# A nanobody against a Labedella DUF4180 protein

The target was a DUF4180 domain-containing protein from Labedella. The site modelled for the nanobody (VHH) was mostly helical, with a little loop and strand alongside.

Target sequence: MESITYGENTVLLVDELGGALSTPDDATTLLEAAFSEHATVVAVPVGRFDPLFFDLSTGFAGEFLQKFVTYRIAIAIVGDISETIAGSAALSAFVVESNRGAHVWFVPDVSAIESLVGRLDPR

Starting nanobody: QVQLVESGGGSVQAGGSLRLSCAASGQTLSSYSAGWFRQAPGKEREGVAALIPSDGEAYYADSVKGRFTVSLDNAKNTVYLQMNSLKPEDTALYYCAAFRFNFGADSPNLLTFYWGQGTQVTVSA

Modelled complex:
């Protein structure tokens, strides 16, 4: 996994290829890597998630993302989700609400994270 | 601790209209995202319509855009789904849902759902 830095914020870049992220323990593994790299943000390509992540009623997204909120590390979900949003009003609502905050971001590409890190608390 | 009770389901011919109601008790819906899900036999549950409390905007699945309208009556603590130009493909069990995104670090769950019992909508050709 690679990282990039924007001022005081290090972004851990999760690889596009790898096993599907399908359990809350997968979030713990990413957080351990983030702590090891002193990252404040973890960027996860949208294709790395089990498709059930985007069905909010399964509870997977809630449990997975809660780990990041608990440990005060932001997560950016990177890629094109336009087709997935088109099929789900609840996901559309979640994306809008998430993008207004400083915890979970849905962005088209990694470069969009640069403008969002200013929302994070200084450590 | 939100209780949701749906009503207004039933049978209608294609091209017809129905209005579903979901009365909430326990807490006001104004602090929740509220909306409607549906599930037909052998299919995955689909989020059909939702309202966001922070801006009052409505979101729809593409399959129902232009035909369905979600609205909230704060005085009655009730969310509605107006369904027009109904098609046989709209046949499903419709659930009201209230959900909230809890981005607090000490919250046990980021995303919490409260569900109604469901109301059947059947659209005949």
């Amino acid at each position: 996994m690679e990282s990039i830095t924007y001022g005081e914020n290090t972004v851990l870049l999760v690889d596009e290829l790898g096993g599907a992220l399908s359990t809350p323990d997968d979030a713990t593994t990413l957080l351990e890597a983030a702590f090891s790299e002193h990252a404040t943000v973890v960027a996860v390509p949208v294709g790395r998630f089990d498709p059930l992540f985007f069905d909010l009623s399964t509870g997977f997204a809630g449990e997975f993302l809660q780990k990041f909120v608990t440990y005060r590390i932001a997560i950016a979900i990177v890629g094109d989700i336009s087709e997935t949003i088109a099929g789900s009003a609840a996901l559309s609502a979640f994306v809008v609400e998430s993008n207004r905050g400083a915890h979970v971001w849905f962005v088209p590409d990694v470069s969009a994270i640069e403008s969002l890190v200013g929302r994070l608390d200084p450590r | 601790q939100v209780q949701l009770v749906e009503s207004g389901g039933g049978s209608v011919q294609a091209g017809g209209s129905l209005r579903l109601s979901c009365a909430a008790s326990g807490q006001t819906l104004s602090s929740y995202s509220a909306g409607w899900f549906r599930q037909a036999p052998g299919k995955e549950r689909e989020g059909v319509a939702a309202l966001i409390p922070s801006d009052g905007e409505a979101y729809y699945a593409d399959s129902v855009k232009g035909r369905f309208t979600v609205s909230l009556d704060n005085a009655k603590n009730t969310v509605y789904l107006q369904m027009n130009s109904l098609k046989p493909e709209d046949t499903a069990l419709y659930y009201c849902a209230a959900f909230r995104f809890n981005f607090g670090a000490d919250s046990p769950n980021l995303l919490t759902f409260y569900w109604g019992q469901g109301t059947q909508v059947t659209v005949s050709a």

Structures and outcomes alike came from prediction, and none was measured in an experiment. Each candidate was made from the current lead, meaning the best design so far, and compared with it. All swaps were in the binder, and numbering is sequential along each chain, not by an antibody scheme.

## CDR3 near target Leu56 and Ala90

The first candidate combined F99S and L111T and was strongly disfavored by the calculation. In the starting binder, Phe99 had rested against target Ala90 and Leu111 against target Leu56. With small hydroxyl side chains at both positions, the nanobody could not be placed reliably. Loss of nonpolar surface was a plausible cause, but neither swap could be blamed individually.

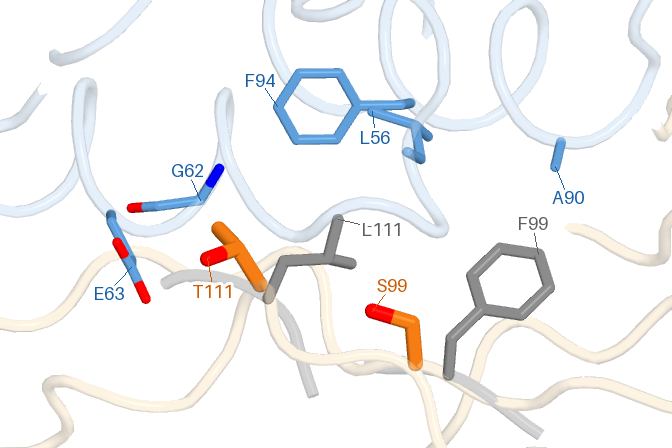
Close-up of F99S and L111T near target Leu56, Gly62, Ala90 and Phe94, with old side chains in gray, new ones in orange and target residues in blue. Here and below, any dashes link polar atoms that lie close in one sampled model; the text goes by what most predictions agree on, which may be fewer bonds.

L111I came out ahead in the prediction and became the current lead. Binder Ile111 kept the contact that leucine had made with target Leu56 and also reached Gly62 and Phe94. In the binder framework, Ala61 picked up a contact with target Gly87. Isoleucine is the same size as leucine but branches closer to the backbone, so the gain probably reflected a better fit of shape to this nonpolar patch.

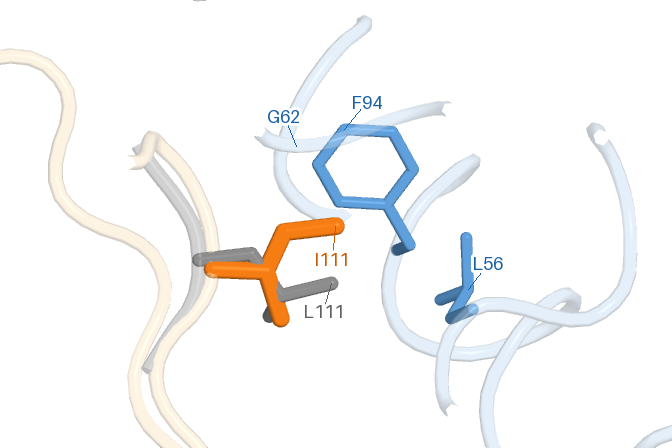
L111I beside target Leu56, Gly62 and Phe94.

## CDR2 and CDR3 along the Ala93 and Gln66 helices of the target

I52L, in CDR2, was predicted to be beneficial and was carried forward with L111I. In the current lead, binder Ile52 had touched target Ala93 and Glu97; Leu52 touched Val96 as well. Moving the branch point outward may have let the side chain cover more of this helix face without adding bulk.

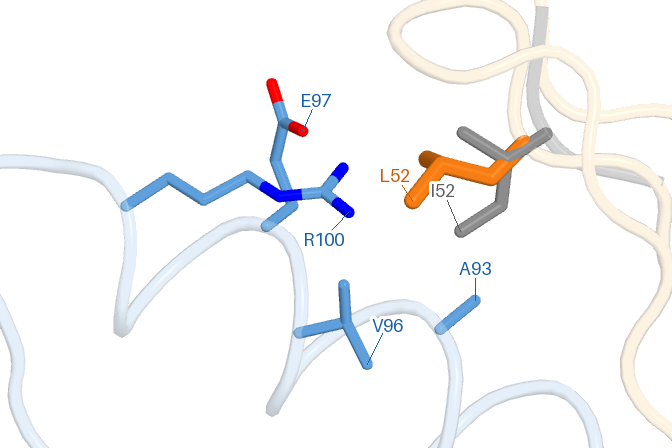
I52L with target Ala93, Val96, Glu97 and Arg100.

The CDR3 swap A105P was predicted to be neutral and was not kept. Alanine and proline alike only grazed target Gln66, Val69 and Thr70. The loop apparently accommodated the proline ring, but the ring found little to engage.

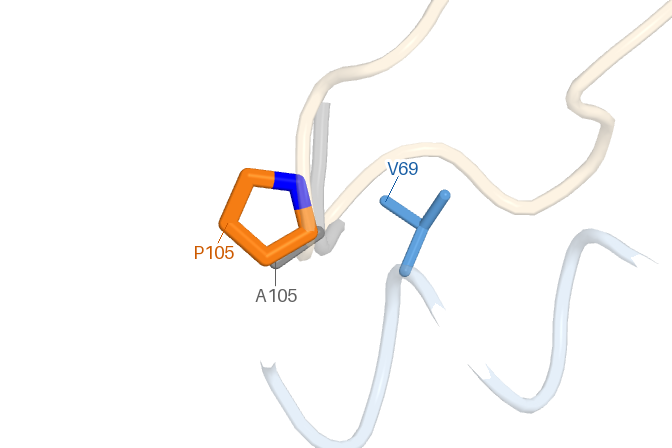
A105P next to target Val69.

With L52Y, the candidate came out far behind. Binder Tyr52 formed a hydrogen bond to the backbone of target Ala89 and stayed against Ala93, but gave up leucine's contacts with Val96 and Glu97. Nearby, binder Phe37 lost target Ala90, while the backbone hydrogen bond from binder Gly47 and the packing of binder Ala50, both with target Ala89, disappeared. New contacts from binder Phe101 to target Leu56 and binder Phe103 to target Glu97 did not compensate. The aromatic ring seemed too large for the space, shifting the binder away from the start of this helix.

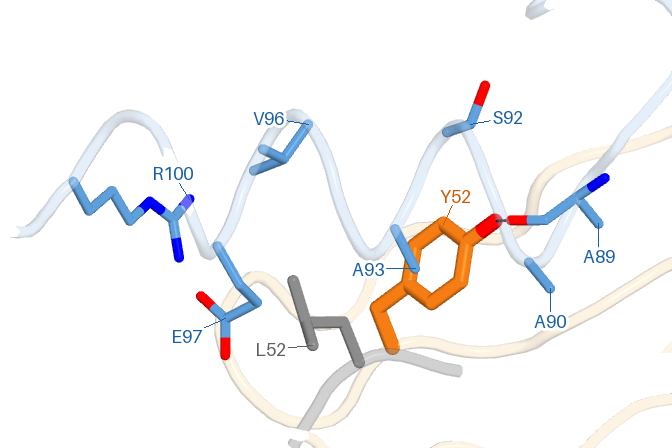
L52Y among target Ala89, Ala90, Ala93, Val96 and Glu97.

The calculation favored the pairing of P53K and L110T, and both entered the current lead. Binder position 53 had no consistent target contact as either proline or lysine. Binder Leu110 had lain against target Gly62, Leu65, Gln66 and Phe94, with its backbone hydrogen bonded to Gln66. Thr110 kept that bond and the Phe94 contact, and its hydroxyl added hydrogen bonds to the side chain and backbone of Gln66.

The surrounding loop also engaged: the backbones of binder Gly104 and Ala105 bonded to target Gln66 and Thr70, respectively, and binder Asn109 met target Gly62. Meanwhile, binder Leu52 lost target Val96 and binder Phe99 lost target Ala90. A smaller, polar side chain may have let CDR3 settle around the glutamine, whose amide can both donate and accept hydrogen bonds. Neither swap was tested alone, however, so the credit belonged to the pair.

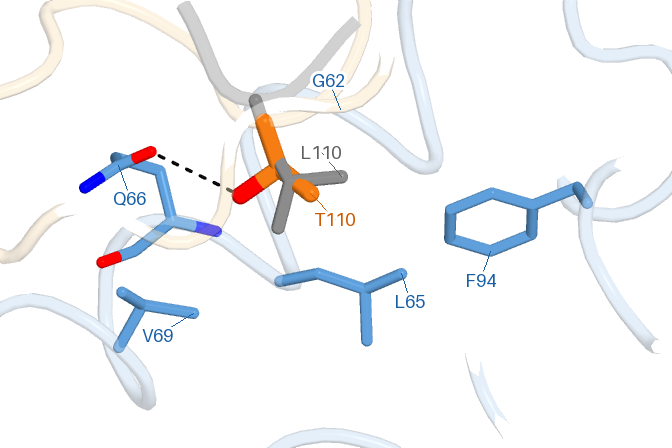
L110T with target Gly62, Leu65, Gln66, Val69 and Phe94.

G104S came out level with the current lead and was set aside. Binder Ser104 retained the backbone hydrogen bond to target Gln66, an interaction that needs no particular side chain. Binder Phe101 gained a contact with target Leu56 while binder Ala105 lost its bond to target Thr70, changes that may have offset each other.

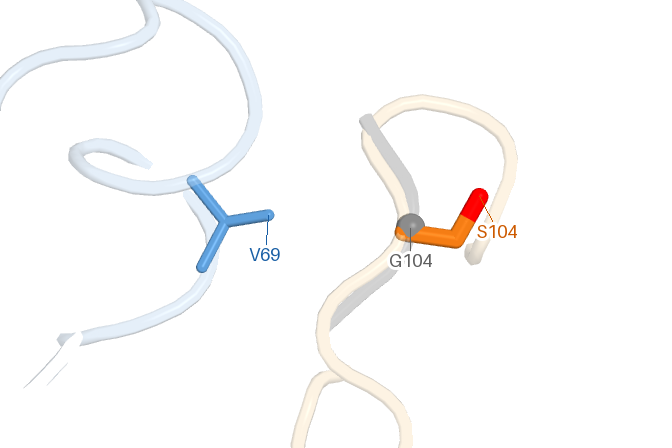
G104S near target Val69.

Y59V, in CDR2, was predicted to be strongly deleterious. Binder Tyr59 had stretched across target Ala89, Ser92, Ala93 and Val96, whereas valine reached only Ala89. Binder Gly47 and Ala50 lost their contacts with target Ala89, and binder Ser54 lost its hydrogen bond to target Glu97, although binder Phe99 and Phe113 gained contacts with target Ala90. A broad ring probably suited this helix face, rich in small side chains, in a way that a short branched residue could not.

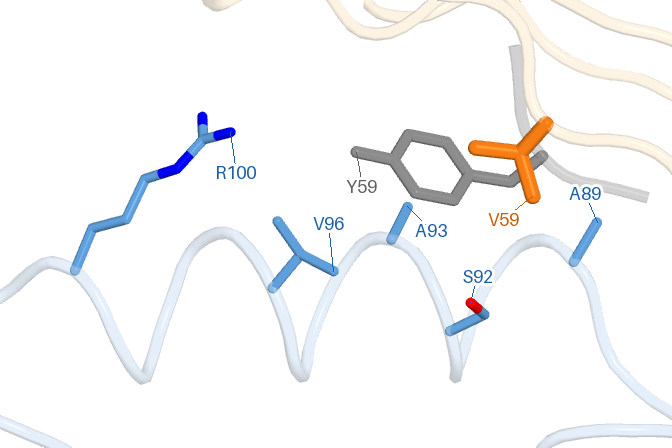
Y59V against target Ala89, Ser92, Ala93, Val96 and Arg100.

## The middle of the CDR3 loop

N102D made no appreciable difference to the prediction, so asparagine stayed. Binder residue 102 only brushed target Gln66 in either form. The added negative charge apparently found neither a partner nor a conflict.

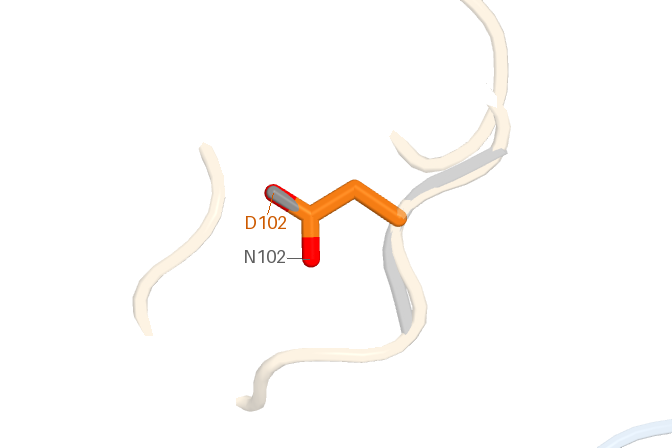
N102D, with no target residue close enough to be drawn.

A105P, tried this time on the lead containing Lys53 and Thr110, was neutral in the calculation and was not adopted. Binder Ala105 now had a backbone hydrogen bond to target Thr70. Proline, which lacks a backbone NH, lost that bond and made only glancing contact with target Gln66, Val69 and Thr70. As with G104S, the result suggested that the bond contributed little.

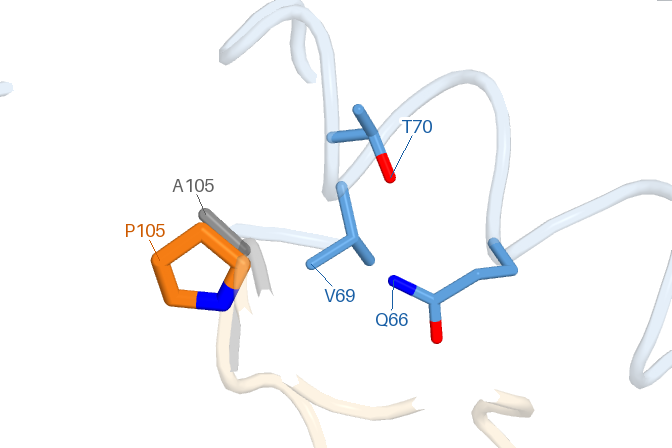
A105P beside target Gln66, Val69 and Thr70.

The F103S candidate fell far behind in the prediction. Binder Phe103 had nestled among target Phe94, Ser98, His103 and Val104, where helix, loop and strand met. With serine, no dependable arrangement of the complex emerged. This single swap pointed to the phenyl ring as an anchor, filling a space that a small polar side chain would leave empty.

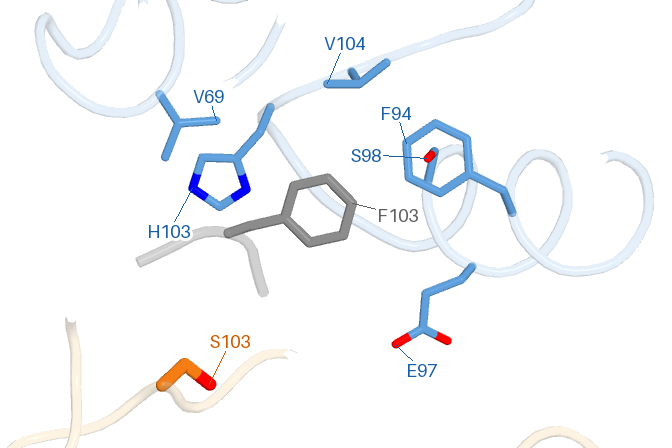
F103S laid onto the earlier design's pose, near target Phe94, Ser98, His103 and Val104.

The calculation was indifferent to G104A, and glycine was retained. Binder Ala104 made the same backbone hydrogen bond to target Gln66. Together with the serine result, this suggested that the position tolerated small side chains and did not depend on glycine's flexibility.

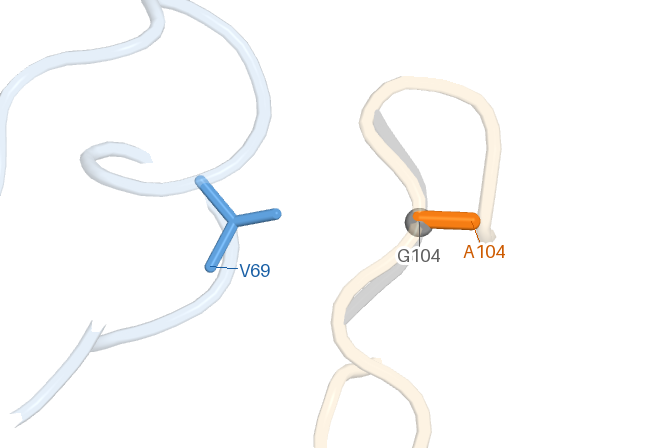
G104A next to target Val69.

## Contacts around target Gly62 and Ala93

L52K together with N109L was heavily disfavored by the calculation. In the current lead, binder Leu52 had contacted target Ala93 and binder Asn109 had contacted target Gly62; the candidate's placement was too uncertain to assign new contacts. Lysine may have brought a charge into a snug nonpolar spot, or leucine may have fitted poorly against the helix at Gly62. The effects could not be separated.

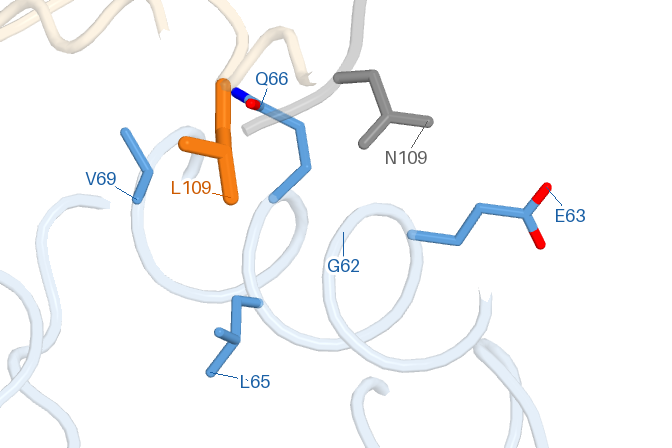
N109L laid onto the earlier design's pose, near target Gly62, Glu63, Leu65 and Gln66.

The candidate carrying S54R and I111W came out far behind. Binder Ser54 had hydrogen bonded to target Glu97, and binder Ile111 had fitted among target Leu56, Ala61, Gly62 and Phe94. No trustworthy docking was predicted after the swaps. Tryptophan may have overfilled that patch, and arginine, despite a charge complementary to glutamate, may have been too long to replace serine. Either or both could have been responsible.

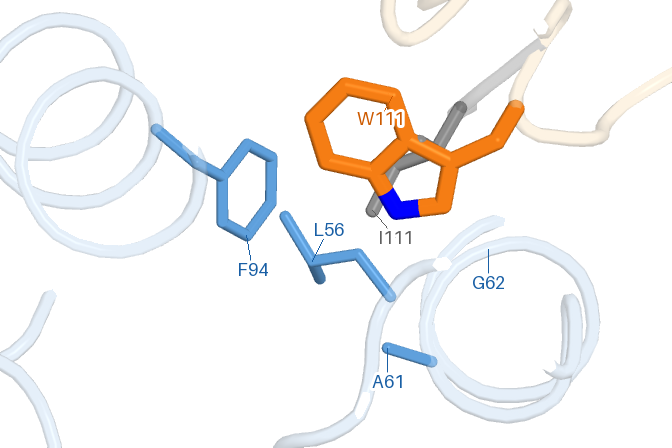
I111W among target Leu56, Ala61, Gly62 and Phe94.

For Y59D, the predicted effect was large and deleterious. Binder Tyr59 had covered target Ala89, Ser92, Ala93 and Val96, and the aspartate variant had no reliably modelled position on the target. Since both a nonpolar and a charged replacement fared badly, loss of the broad ring was the likeliest shared cause, with charge perhaps an added burden.

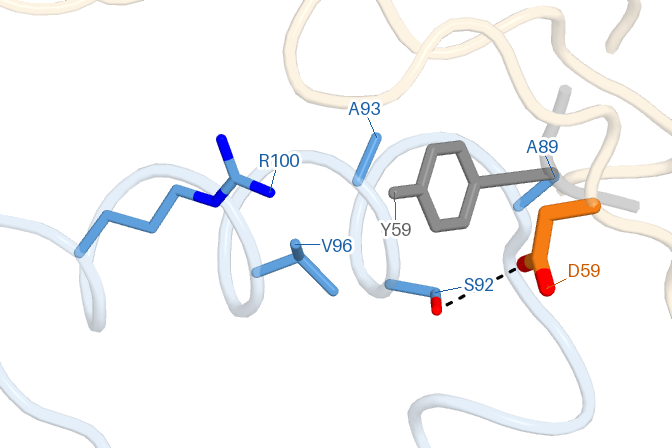
Y59D with target Ala89, Ser92, Ala93, Val96 and Arg100.

## The whole interface

The best design carried I52L, P53K, L110T and L111I. It came out far ahead of the starting nanobody, and its interface was predicted with confidence.

Final nanobody: QVQLVESGGGSVQAGGSLRLSCAASGQTLSSYSAGWFRQAPGKEREGVAALLKSDGEAYYADSVKGRFTVSLDNAKNTVYLQMNSLKPEDTALYYCAAFRFNFGADSPNTITFYWGQGTQVTVSA

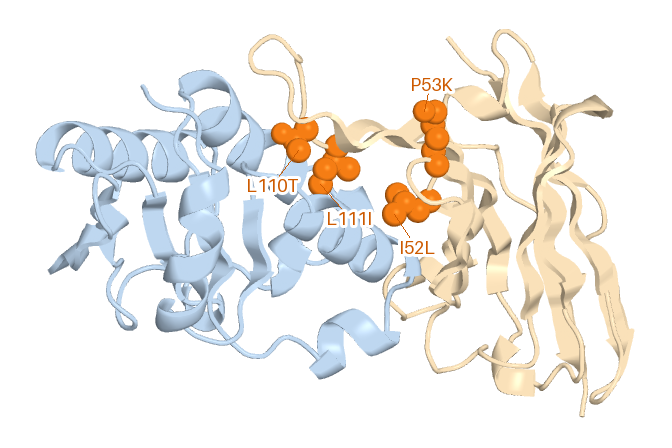
The final complex, with the target in pale blue, the binder in pale orange and side chains that differ from the start as orange spheres.

The predictions favored aromatic side chains at two binder positions: Tyr59 across the target helix from Ala89 to Val96, and Phe103 between target Phe94 and Val104. They also favored medium aliphatic residues of a particular shape, with leucine at binder position 52 against target Ala93 and isoleucine at 111 against target Leu56 and Phe94. Around target Gln66, the preferred design used hydrogen bonds from the CDR3 backbone and from Thr110, which arrived together with Lys53.

The modelled interface also retained polar links from binder Ser54 and Asp55 to target Glu97 and Arg100, plus framework contacts around target Ala89, though none was tested in isolation. The swaps tried at binder positions 102, 104 and 105 were tolerated without gain. The predictions argued against shrinking the aromatics at 59 and 103 or placing tyrosine at 52. On the less specific evidence of paired swaps, they also discouraged a charge at 52 and either a small polar or a very bulky residue at 111.